User: The target is glucose-1-phosphate thymidylyltransferase: MILAAGRGERLRPLTDTTPKPLLKAGEKRLIEYHLFNLAQAGFEEVVINVAWLGQQIMSALGDGSKYNLKIIYSNERNQMLETGGGIYHALPLLGEAPFLVVNADVWTDYPLAKLYDFPLEDKAHLVLVNNPGHHALGDFALDSGRLVESGDKLLTYSGLGVYSSEFFVNYQPGKYPLAPMIKAYIVENQISGELFSGQWADIGTRQRLNDLNVFLSHI

The starting minibinder is: SDDRDYGDLTPEEKSDRLDGYLDDLYTKLYNAARKADLSRKARAVRSALSSIVAEFAADRQAQFDDLFAYVDARVAELEREDAARGL

Predicted structure:
Amino acid sequence: MILAAGRGERLRPLTDTTPKPLLKAGEKRLIEYHLFNLAQAGFEEVVINVAWLGQQIMSALGDGSKYNLKIIYSNERNQMLETGGGIYHALPLLGEAPFLVVNADVWTDYPLAKLYDFPLEDKAHLVLVNNPGHHALGDFALDSGRLVESGDKLLTYSGLGVYSSEFFVNYQPGKYPLAPMIKAYIVENQISGELFSGQWADIGTRQRLNDLNVFLSHI
Amino acid sequence: SDDRDYGDLTPEEKSDRLDGYLDDLYTKLYNAARKADLSRKARAVRSALSSIVAEFAADRQAQFDDLFAYVDARVAELEREDAARGL
Repeated sequence: MILAAGRGERLRPLTDTTPKPLLKAGEKRLIEYHLFNLAQAGFEEVVINVAWLGQQIMSALGDGSKYNLKIIYSNERNQMLETGGGIYHALPLLGEAPFLVVNADVWTDYPLAKLYDFPLEDKAHLVLVNNPGHHALGDFALDSGRLVESGDKLLTYSGLGVYSSEFFVNYQPGKYPLAPMIKAYIVENQISGELFSGQWADIGTRQRLNDLNVFLSHI
Repeated sequence: SDDRDYGDLTPEEKSDRLDGYLDDLYTKLYNAARKADLSRKARAVRSALSSIVAEFAADRQAQFDDLFAYVDARVAELEREDAARGL
């Protein structure tokens, strides 16, 4: 699943008329890096949730055939479901097997093939990265492949994770943030994870989009 | 089954959905604190509880008051046990 329902408020005025996933960085639109990398990793079907300017996203990406994928859209319209609520809303499209979640706001060279048919033993497996300057406090600690609430150094959640459908079993349709669910499962020792030390950026501001364009011009 | 969009729910129905979500989080945090066998594990539950309530449930603080009391008691109990064992 690609999470593409965000408003892109910090990228205004660009995002008033163009949804953030369709903003260009280098040769591709932000979301197209994920589509290309998912197809190369062997994924065949992708669910994309949409809300803000969702019709533009659906029109631009189509059925996914030009990316060698089948794209299925989860249209949230204006419900403002948050990430947890949005994934729950898409569960009928995702099926009962574990599924990969990718935040559309992220650019990374993480090898997605590593997460294809991932043998998930826990509620989720999350990819963490070293803290960027704008998120120096981090989100979660990592101890021997396990996410823990506290440790010597918190790391940043990359927006890449494999989730089981059982992660959401006790909920109903609604507006739910994802972070409290993750924290509750962490203290039950139900979340595995890894540290990725390669390239990663969360494209939340115009400056970070510009920085990504500079980076991509040199590779 | 209820096929209505979340946006079509009444304020009472939206509140009930939030209560169900918070009850699930409460149960998970309670079980983690009850099963904790080291003070650092109970402190992790205390940290998660504080973070969740402060960030996502500040208007529902009263629903967690007894859980805060329980977790604080577990931390204190396990600190005494860890000290007695030289941990």

Model: All structures and binding effects here are model predictions, so experiments might show something different.

User: Relative to the starting sequence, is the binder variant Arg17Lys/Ser51Arg a tighter or a looser binder?

Model: Much looser, by prediction. In the parent sequence, Arg17 on the first helix lies against target Gln172 and hydrogen-bonds to the backbone of target Pro173, while Ser51 on the second helix hydrogen-bonds to target Lys183. The variant has no reliable bound structure. Lysine may fall short of that backbone, and arginine may repel Lys183. Neither replacement is kept.

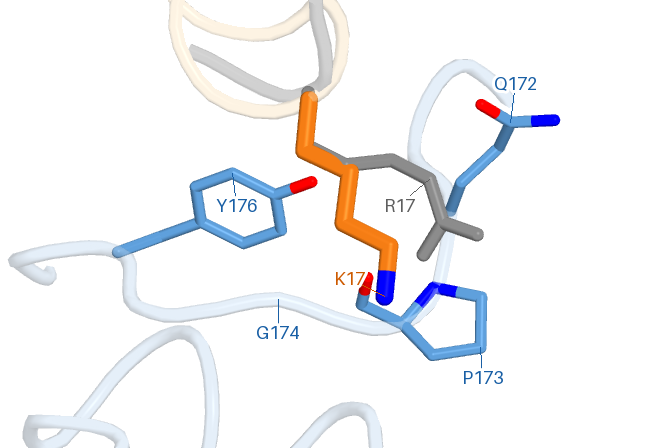
Arg17Lys is overlaid on the parent pose near target Gln172 and Pro173, with the old side chain gray, the new one orange and target residues blue. Here and below, any dashes link polar atoms that lie close in one sampled model; the text goes by what most predictions agree on, which may be fewer bonds.

User: What is your best estimate of whether Gly7Ala/Lys28Arg strengthens, weakens or preserves binding?

Model: Strengthens, by this estimate. Lys28, on the binder's first helix, rests against target Ala184, Tyr185 and Glu188. Arginine keeps the latter two contacts and adds a salt bridge to Glu188, although binder Ala32 eases away from target Val187. In the binder's opening loop, Gly7 grazes target Gln79, and alanine also brushes Asn78. The salt bridge is a plausible cause, but the two effects cannot be separated. This design becomes the parent sequence.

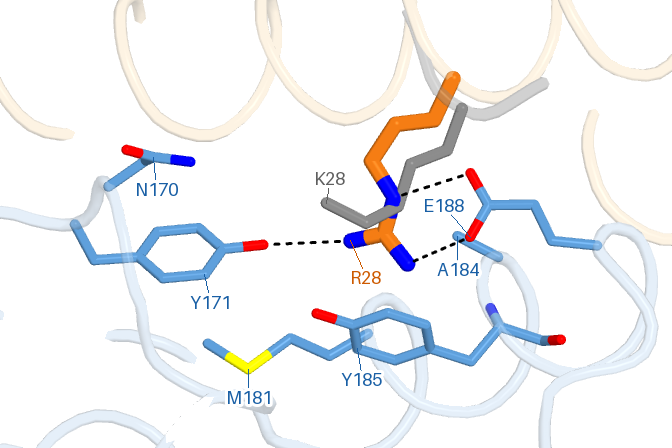
Lys28Arg is shown beside target Ala184, Tyr185 and Glu188.

User: Does Ala7Pro/Asp24Glu strengthen binding to the target?

Model: No, predicted binding gets far weaker. Asp24, on the binder's first helix, touches and hydrogen-bonds to target Tyr171. The longer glutamate might lose that bond, or proline might distort the opening loop, but there is no dependable complex to check. The parent sequence stays.

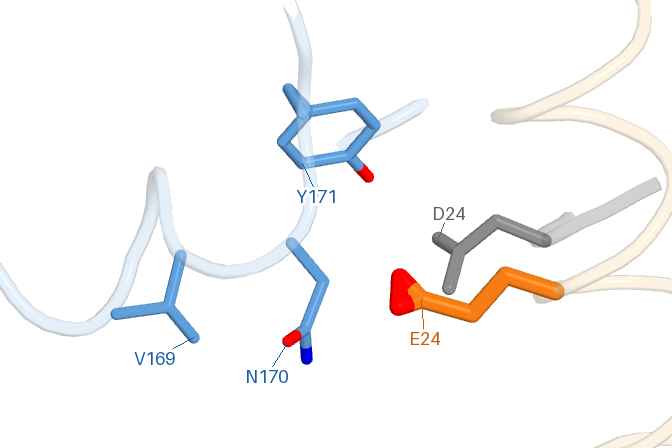
Asp24Glu is overlaid on the parent pose near target Val169, Asn170 and Tyr171.

User: Is Asp24Glu/Ala44Ser/Gln63Arg predicted to strengthen or weaken binding?

Model: Predicted to weaken it greatly, leaving the binder's placement uncertain. The bond to target Tyr171 is again at risk. Binder Ala44, on the second helix, only skims target Glu149 and Val187, and binder Gln63, on the third, makes no lasting contact. These contacts do not identify a culprit, and the design is dropped.

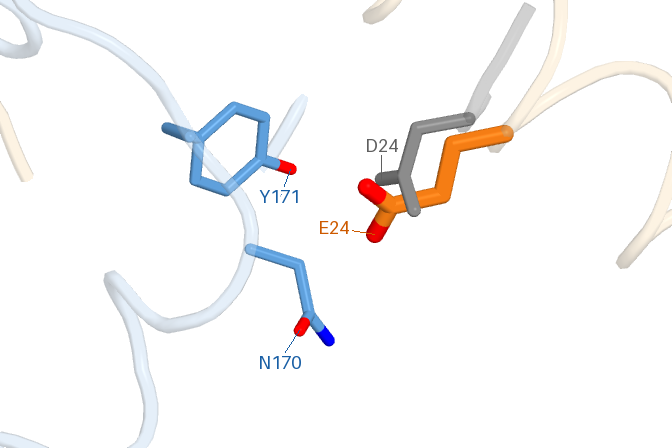
Asp24Glu is superimposed on the parent pose beside target Asn170 and Tyr171.

User: Relative to the parent sequence, is Ala7Ser/Leu25Tyr/Arg28Tyr a tighter or a looser binder?

Model: Far looser in the prediction, which finds no convincing fit. Leu25, on the binder's first helix, sits against target Pro180, where tyrosine may be too bulky. Tyrosine at binder position 28 cannot form the salt bridge to target Glu188, while Ser7 adds a hydroxyl at a marginal contact. None is carried forward.

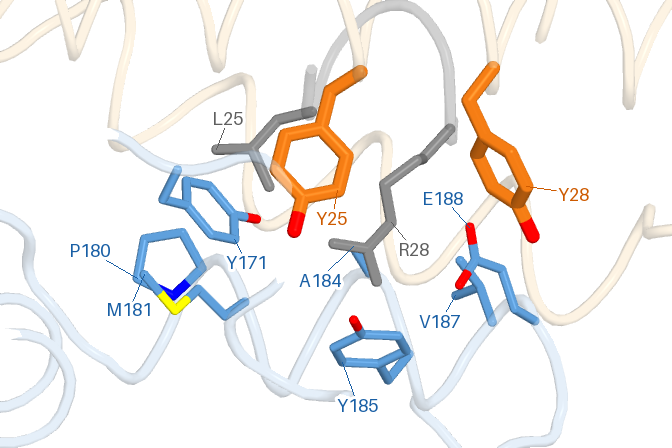
Leu25Tyr and Arg28Tyr are overlaid on the parent pose near target Pro180, Tyr185 and Glu188.

User: Would you estimate that Leu29Ile/Ser51Gly strengthens, weakens or preserves binding?

Model: Weakens it sharply, by this estimate. Binder Leu29, on the first helix, only brushes target Ala184 and Val187. Glycine removes the hydroxyl that Ser51 offers target Lys183, and both new residues are poorer helix formers than those they replace. Without a trustworthy pose, these remain possible explanations. The parent sequence stands.

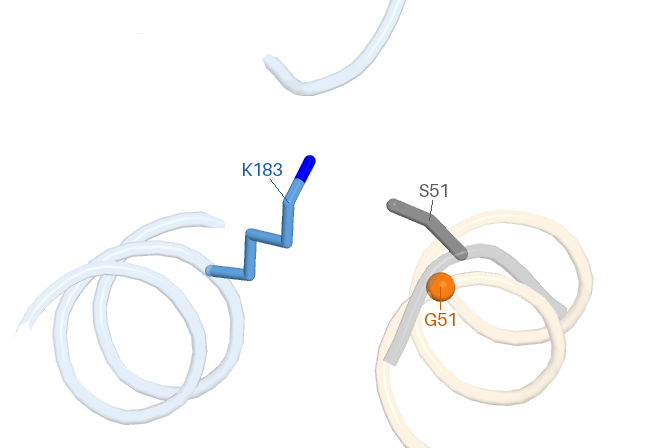
Ser51Gly is overlaid on the parent pose beside target Lys183.

User: Does Asp5Pro/Arg28Lys strengthen binding?

Model: No, modelled binding gets weaker. Asp5, in the binder's opening loop, forms a salt bridge with target Arg77 and leans on Gln79, whereas proline merely grazes Gln79. Returning to Lys28 restores packing with target Ala184 but gives up the Glu188 salt bridge. Elsewhere, binder Ala32 regains target Val187, and binder Ser47 loses its packing with target Glu149. The lost charge pairs probably outweigh the gains, and the design is set aside.

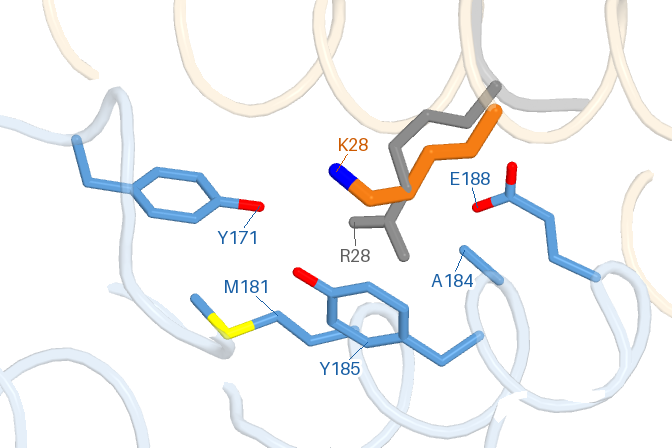
Arg28Lys is shown with target Ala184, Tyr185 and Glu188.

User: Is Tyr6Glu/Ser51Phe predicted to strengthen or weaken binding?

Model: Predicted to weaken it severely, with no clear binding arrangement. Binder Tyr6 nestles against target Leu81, Gly174 and Lys175, and its backbone hydrogen-bonds to Gln79. Glutamate is probably a poor substitute for that broad ring, and phenylalanine cannot reproduce the hydrogen bond from Ser51 to target Lys183. Both are discarded.

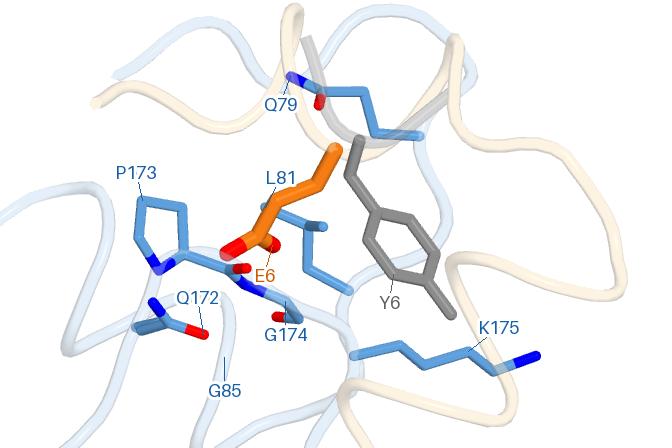
Tyr6Glu is overlaid on the parent pose among target Gln79, Leu81, Gly174 and Lys175.

User: Is Ala7Leu/Ala32Ser a tighter or a looser binder than the parent sequence?

Model: Looser, as modelled. Leucine packs against target Gln79, which alanine only skims. At position 32 on the binder's first helix, serine keeps a faint contact with target Val187 and adds one with Glu188. Binder Arg17 also loses a hydrogen bond to target Gln172, which may offset the extra packing. The parent sequence is unchanged.

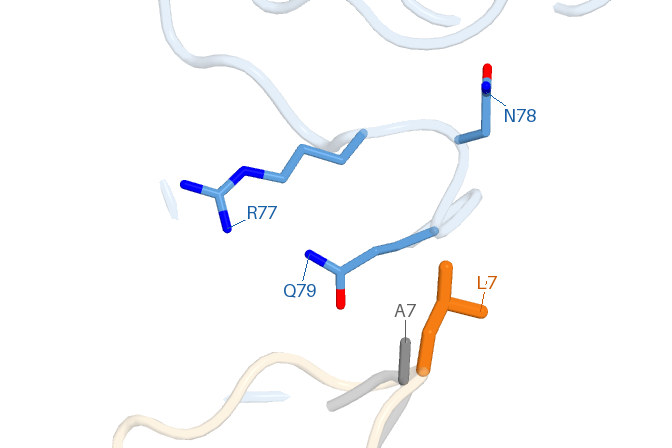
Ala7Leu is shown near target Arg77, Asn78 and Gln79.

User: By your best estimate, does Asp24Glu/Arg40Glu/Ala62Glu strengthen, weaken or preserve binding?

Model: Strengthens, by this estimate. Glu24 gives up the hydrogen bond to target Tyr171 but lies against both Asn170 and Tyr171. Binder positions 40 and 62, on the second and third helices, have no lasting target contact before or after. Elsewhere, binder Arg28 gains a hydrogen bond to target Tyr185, and binder Ala32 and Ala44 settle against target Val187 and Glu149, respectively, though Arg17 loses its bond to target Gln172.

Glu24 is therefore tolerated here, suggesting that its earlier failures depend on the accompanying sequence. No single replacement can take the credit, and all three enter the parent sequence.

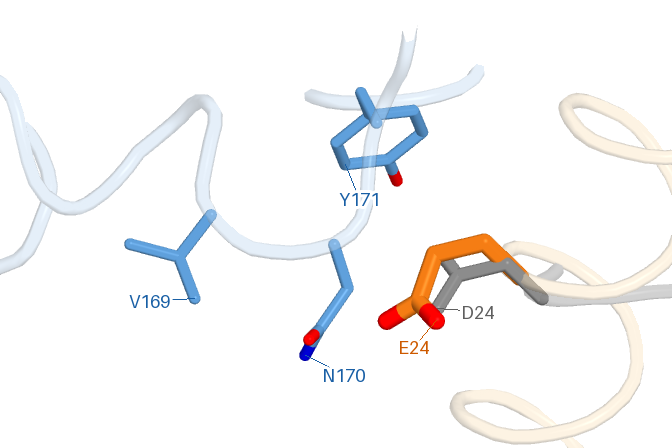
Asp24Glu is shown with target Val169, Asn170 and Tyr171.

User: Does Tyr21Asp/Leu25Phe strengthen binding?

Model: No, computed binding gets much weaker, and no credible complex emerges. Tyr21, on the binder's first helix, fits among target Tyr171, Tyr176, Pro177 and Met181 and hydrogen-bonds to the Pro177 backbone. Aspartate would put a small, charged group in this largely nonpolar patch, while Phe25 may crowd target Pro180. Neither is retained.

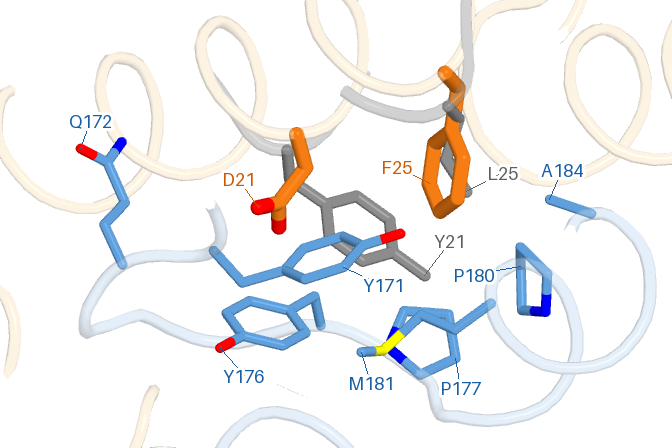
Tyr21Asp and Leu25Phe are overlaid on the parent pose near target Tyr171, Tyr176, Pro177, Pro180 and Met181.

User: Is Ala7Asn/Ser51Trp/Phe56Leu predicted to strengthen or weaken binding?

Model: Predicted to weaken it greatly. Phe56, in the loop after the binder's second helix, covers target Pro177 and Pro180. Aromatic rings pair well with proline, so leucine may fit less well. Tryptophan replaces the small polar partner of target Lys183, and Asn7 alters a light contact with target Gln79. The variant's pose is too uncertain to assign blame, and the parent sequence stays.

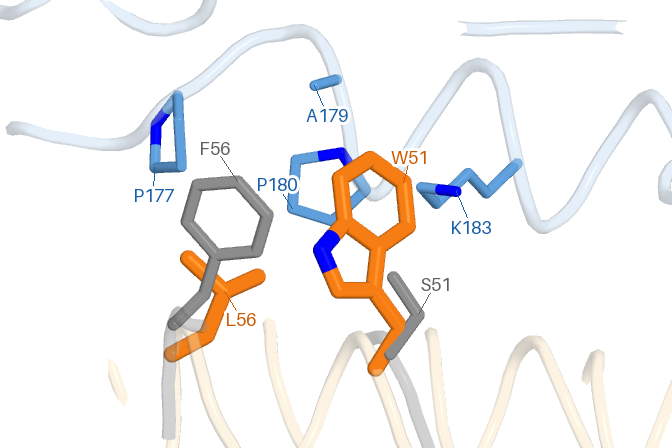
Ser51Trp and Phe56Leu are overlaid on the parent pose near target Pro177, Pro180 and Lys183.

User: Relative to the parent sequence, is Tyr21Leu/Glu24Thr tighter or looser?

Model: Much looser, by prediction, with no well-defined complex. Leucine is nonpolar but lacks the ring and hydroxyl of Tyr21, hinting that hydrophobicity alone is insufficient there. However, the shorter Thr24 may also lose contact with target Asn170 and Tyr171. The design is dropped.

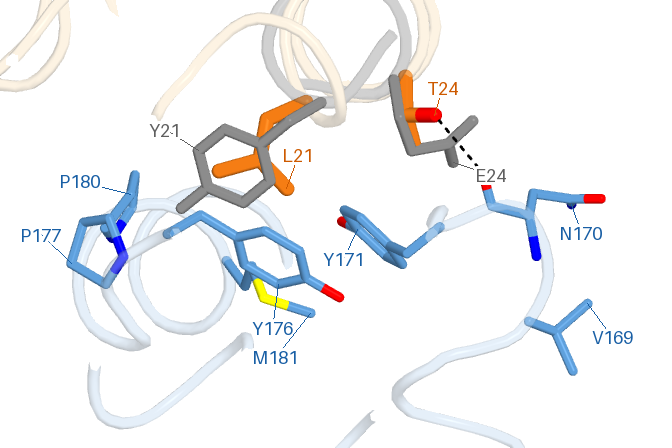
Tyr21Leu and Glu24Thr are shown with target Asn170, Tyr171, Tyr176, Pro177 and Met181.

User: Do you estimate that Val45Gln/Ser51Asp/Phe56Leu strengthens, weakens or preserves binding?

Model: Weakens it substantially, by this estimate. Val45, on the binder's second helix, makes a nonpolar contact with target Val187 that glutamine may disrupt, and Leu56 again removes the ring beside the target prolines. Asp51 could in principle pair with target Lys183, but no reliable structure supports that. The parent sequence stands.

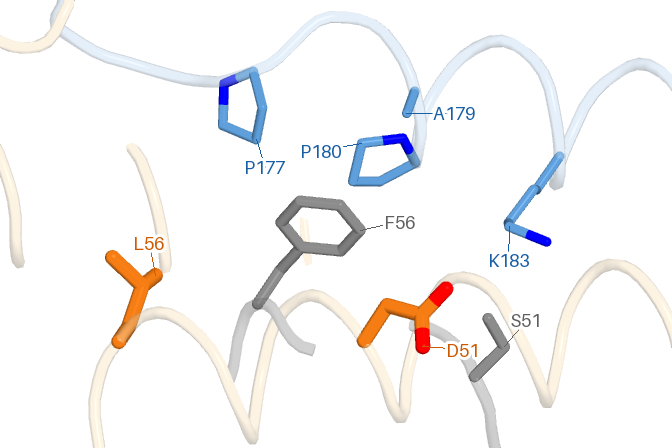
Ser51Asp and Phe56Leu are overlaid on the parent pose beside target Pro177, Pro180 and Lys183.

User: Does Val53Ala/Gln63Arg strengthen binding?

Model: Yes, it strengthens predicted binding. Neither binder position, on the second and third helices respectively, steadily touches the target before or after. Yet binder Glu55 now rests on target Pro180 and forms a salt bridge with Lys183, while binder Arg28 loses its hydrogen bond to target Tyr185. The effect seems indirect, perhaps through a shift in helix packing. Both replacements are kept.

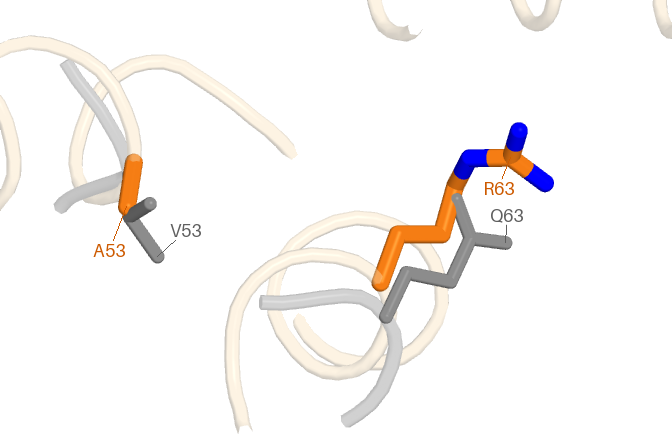
Val53Ala and Gln63Arg are shown, with no target residue close enough to draw.

User: Which design is best overall, and what does this target want from a binder?

Model: The best carries Gly7Ala/Asp24Glu/Lys28Arg/Arg40Glu/Val53Ala/Ala62Glu/Gln63Arg. It has a confidently modelled interface and is predicted to bind far better than the starting design. Its sequence is: SDDRDYADLTPEEKSDRLDGYLDELYTRLYNAARKADLSEKARAVRSALSSIAAEFAADRQERFDDLFAYVDARVAELEREDAARGL

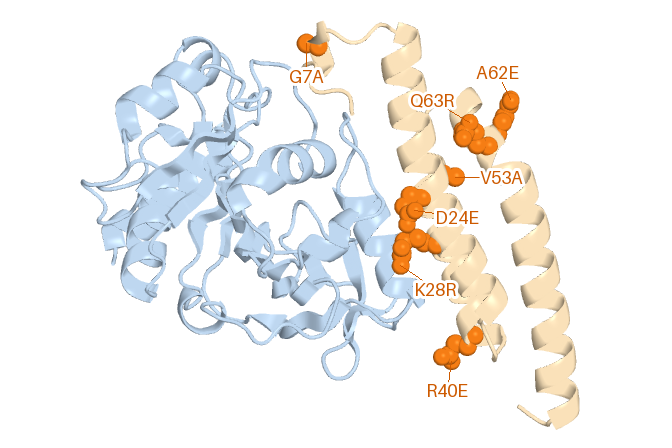
The final complex shows the target in pale blue and the binder in pale orange, with side chains that differ from the start as orange spheres.

The predictions favor an aromatic and nonpolar center: binder Tyr21 among target Tyr171, Tyr176, Pro177 and Met181, Phe56 over target Pro177 and Pro180, Leu25 and Ile52 against target Pro180, and Val45 against target Val187. In the binder's opening loop, Tyr6 adds a ring beside target Leu81.

Around this center, they favor complementary charges, with binder Asp5, Arg28 and Glu55 facing target Arg77, Glu188 and Lys183, respectively. Hydrogen bonds link binder Arg17 to target Gln172 and Pro173, Ser47 to target Glu149, and Ser51 to target Lys183. Binder position 24 can hold either aspartate or glutamate, and positions outside the interface can matter too.

They disfavor designs that remove the aromatic rings or salt bridges, enlarge Leu25, or exchange the small, polar Ser51 for glycine or a bulky or charged residue. Every design combines replacements, so each of these preferences remains an inference.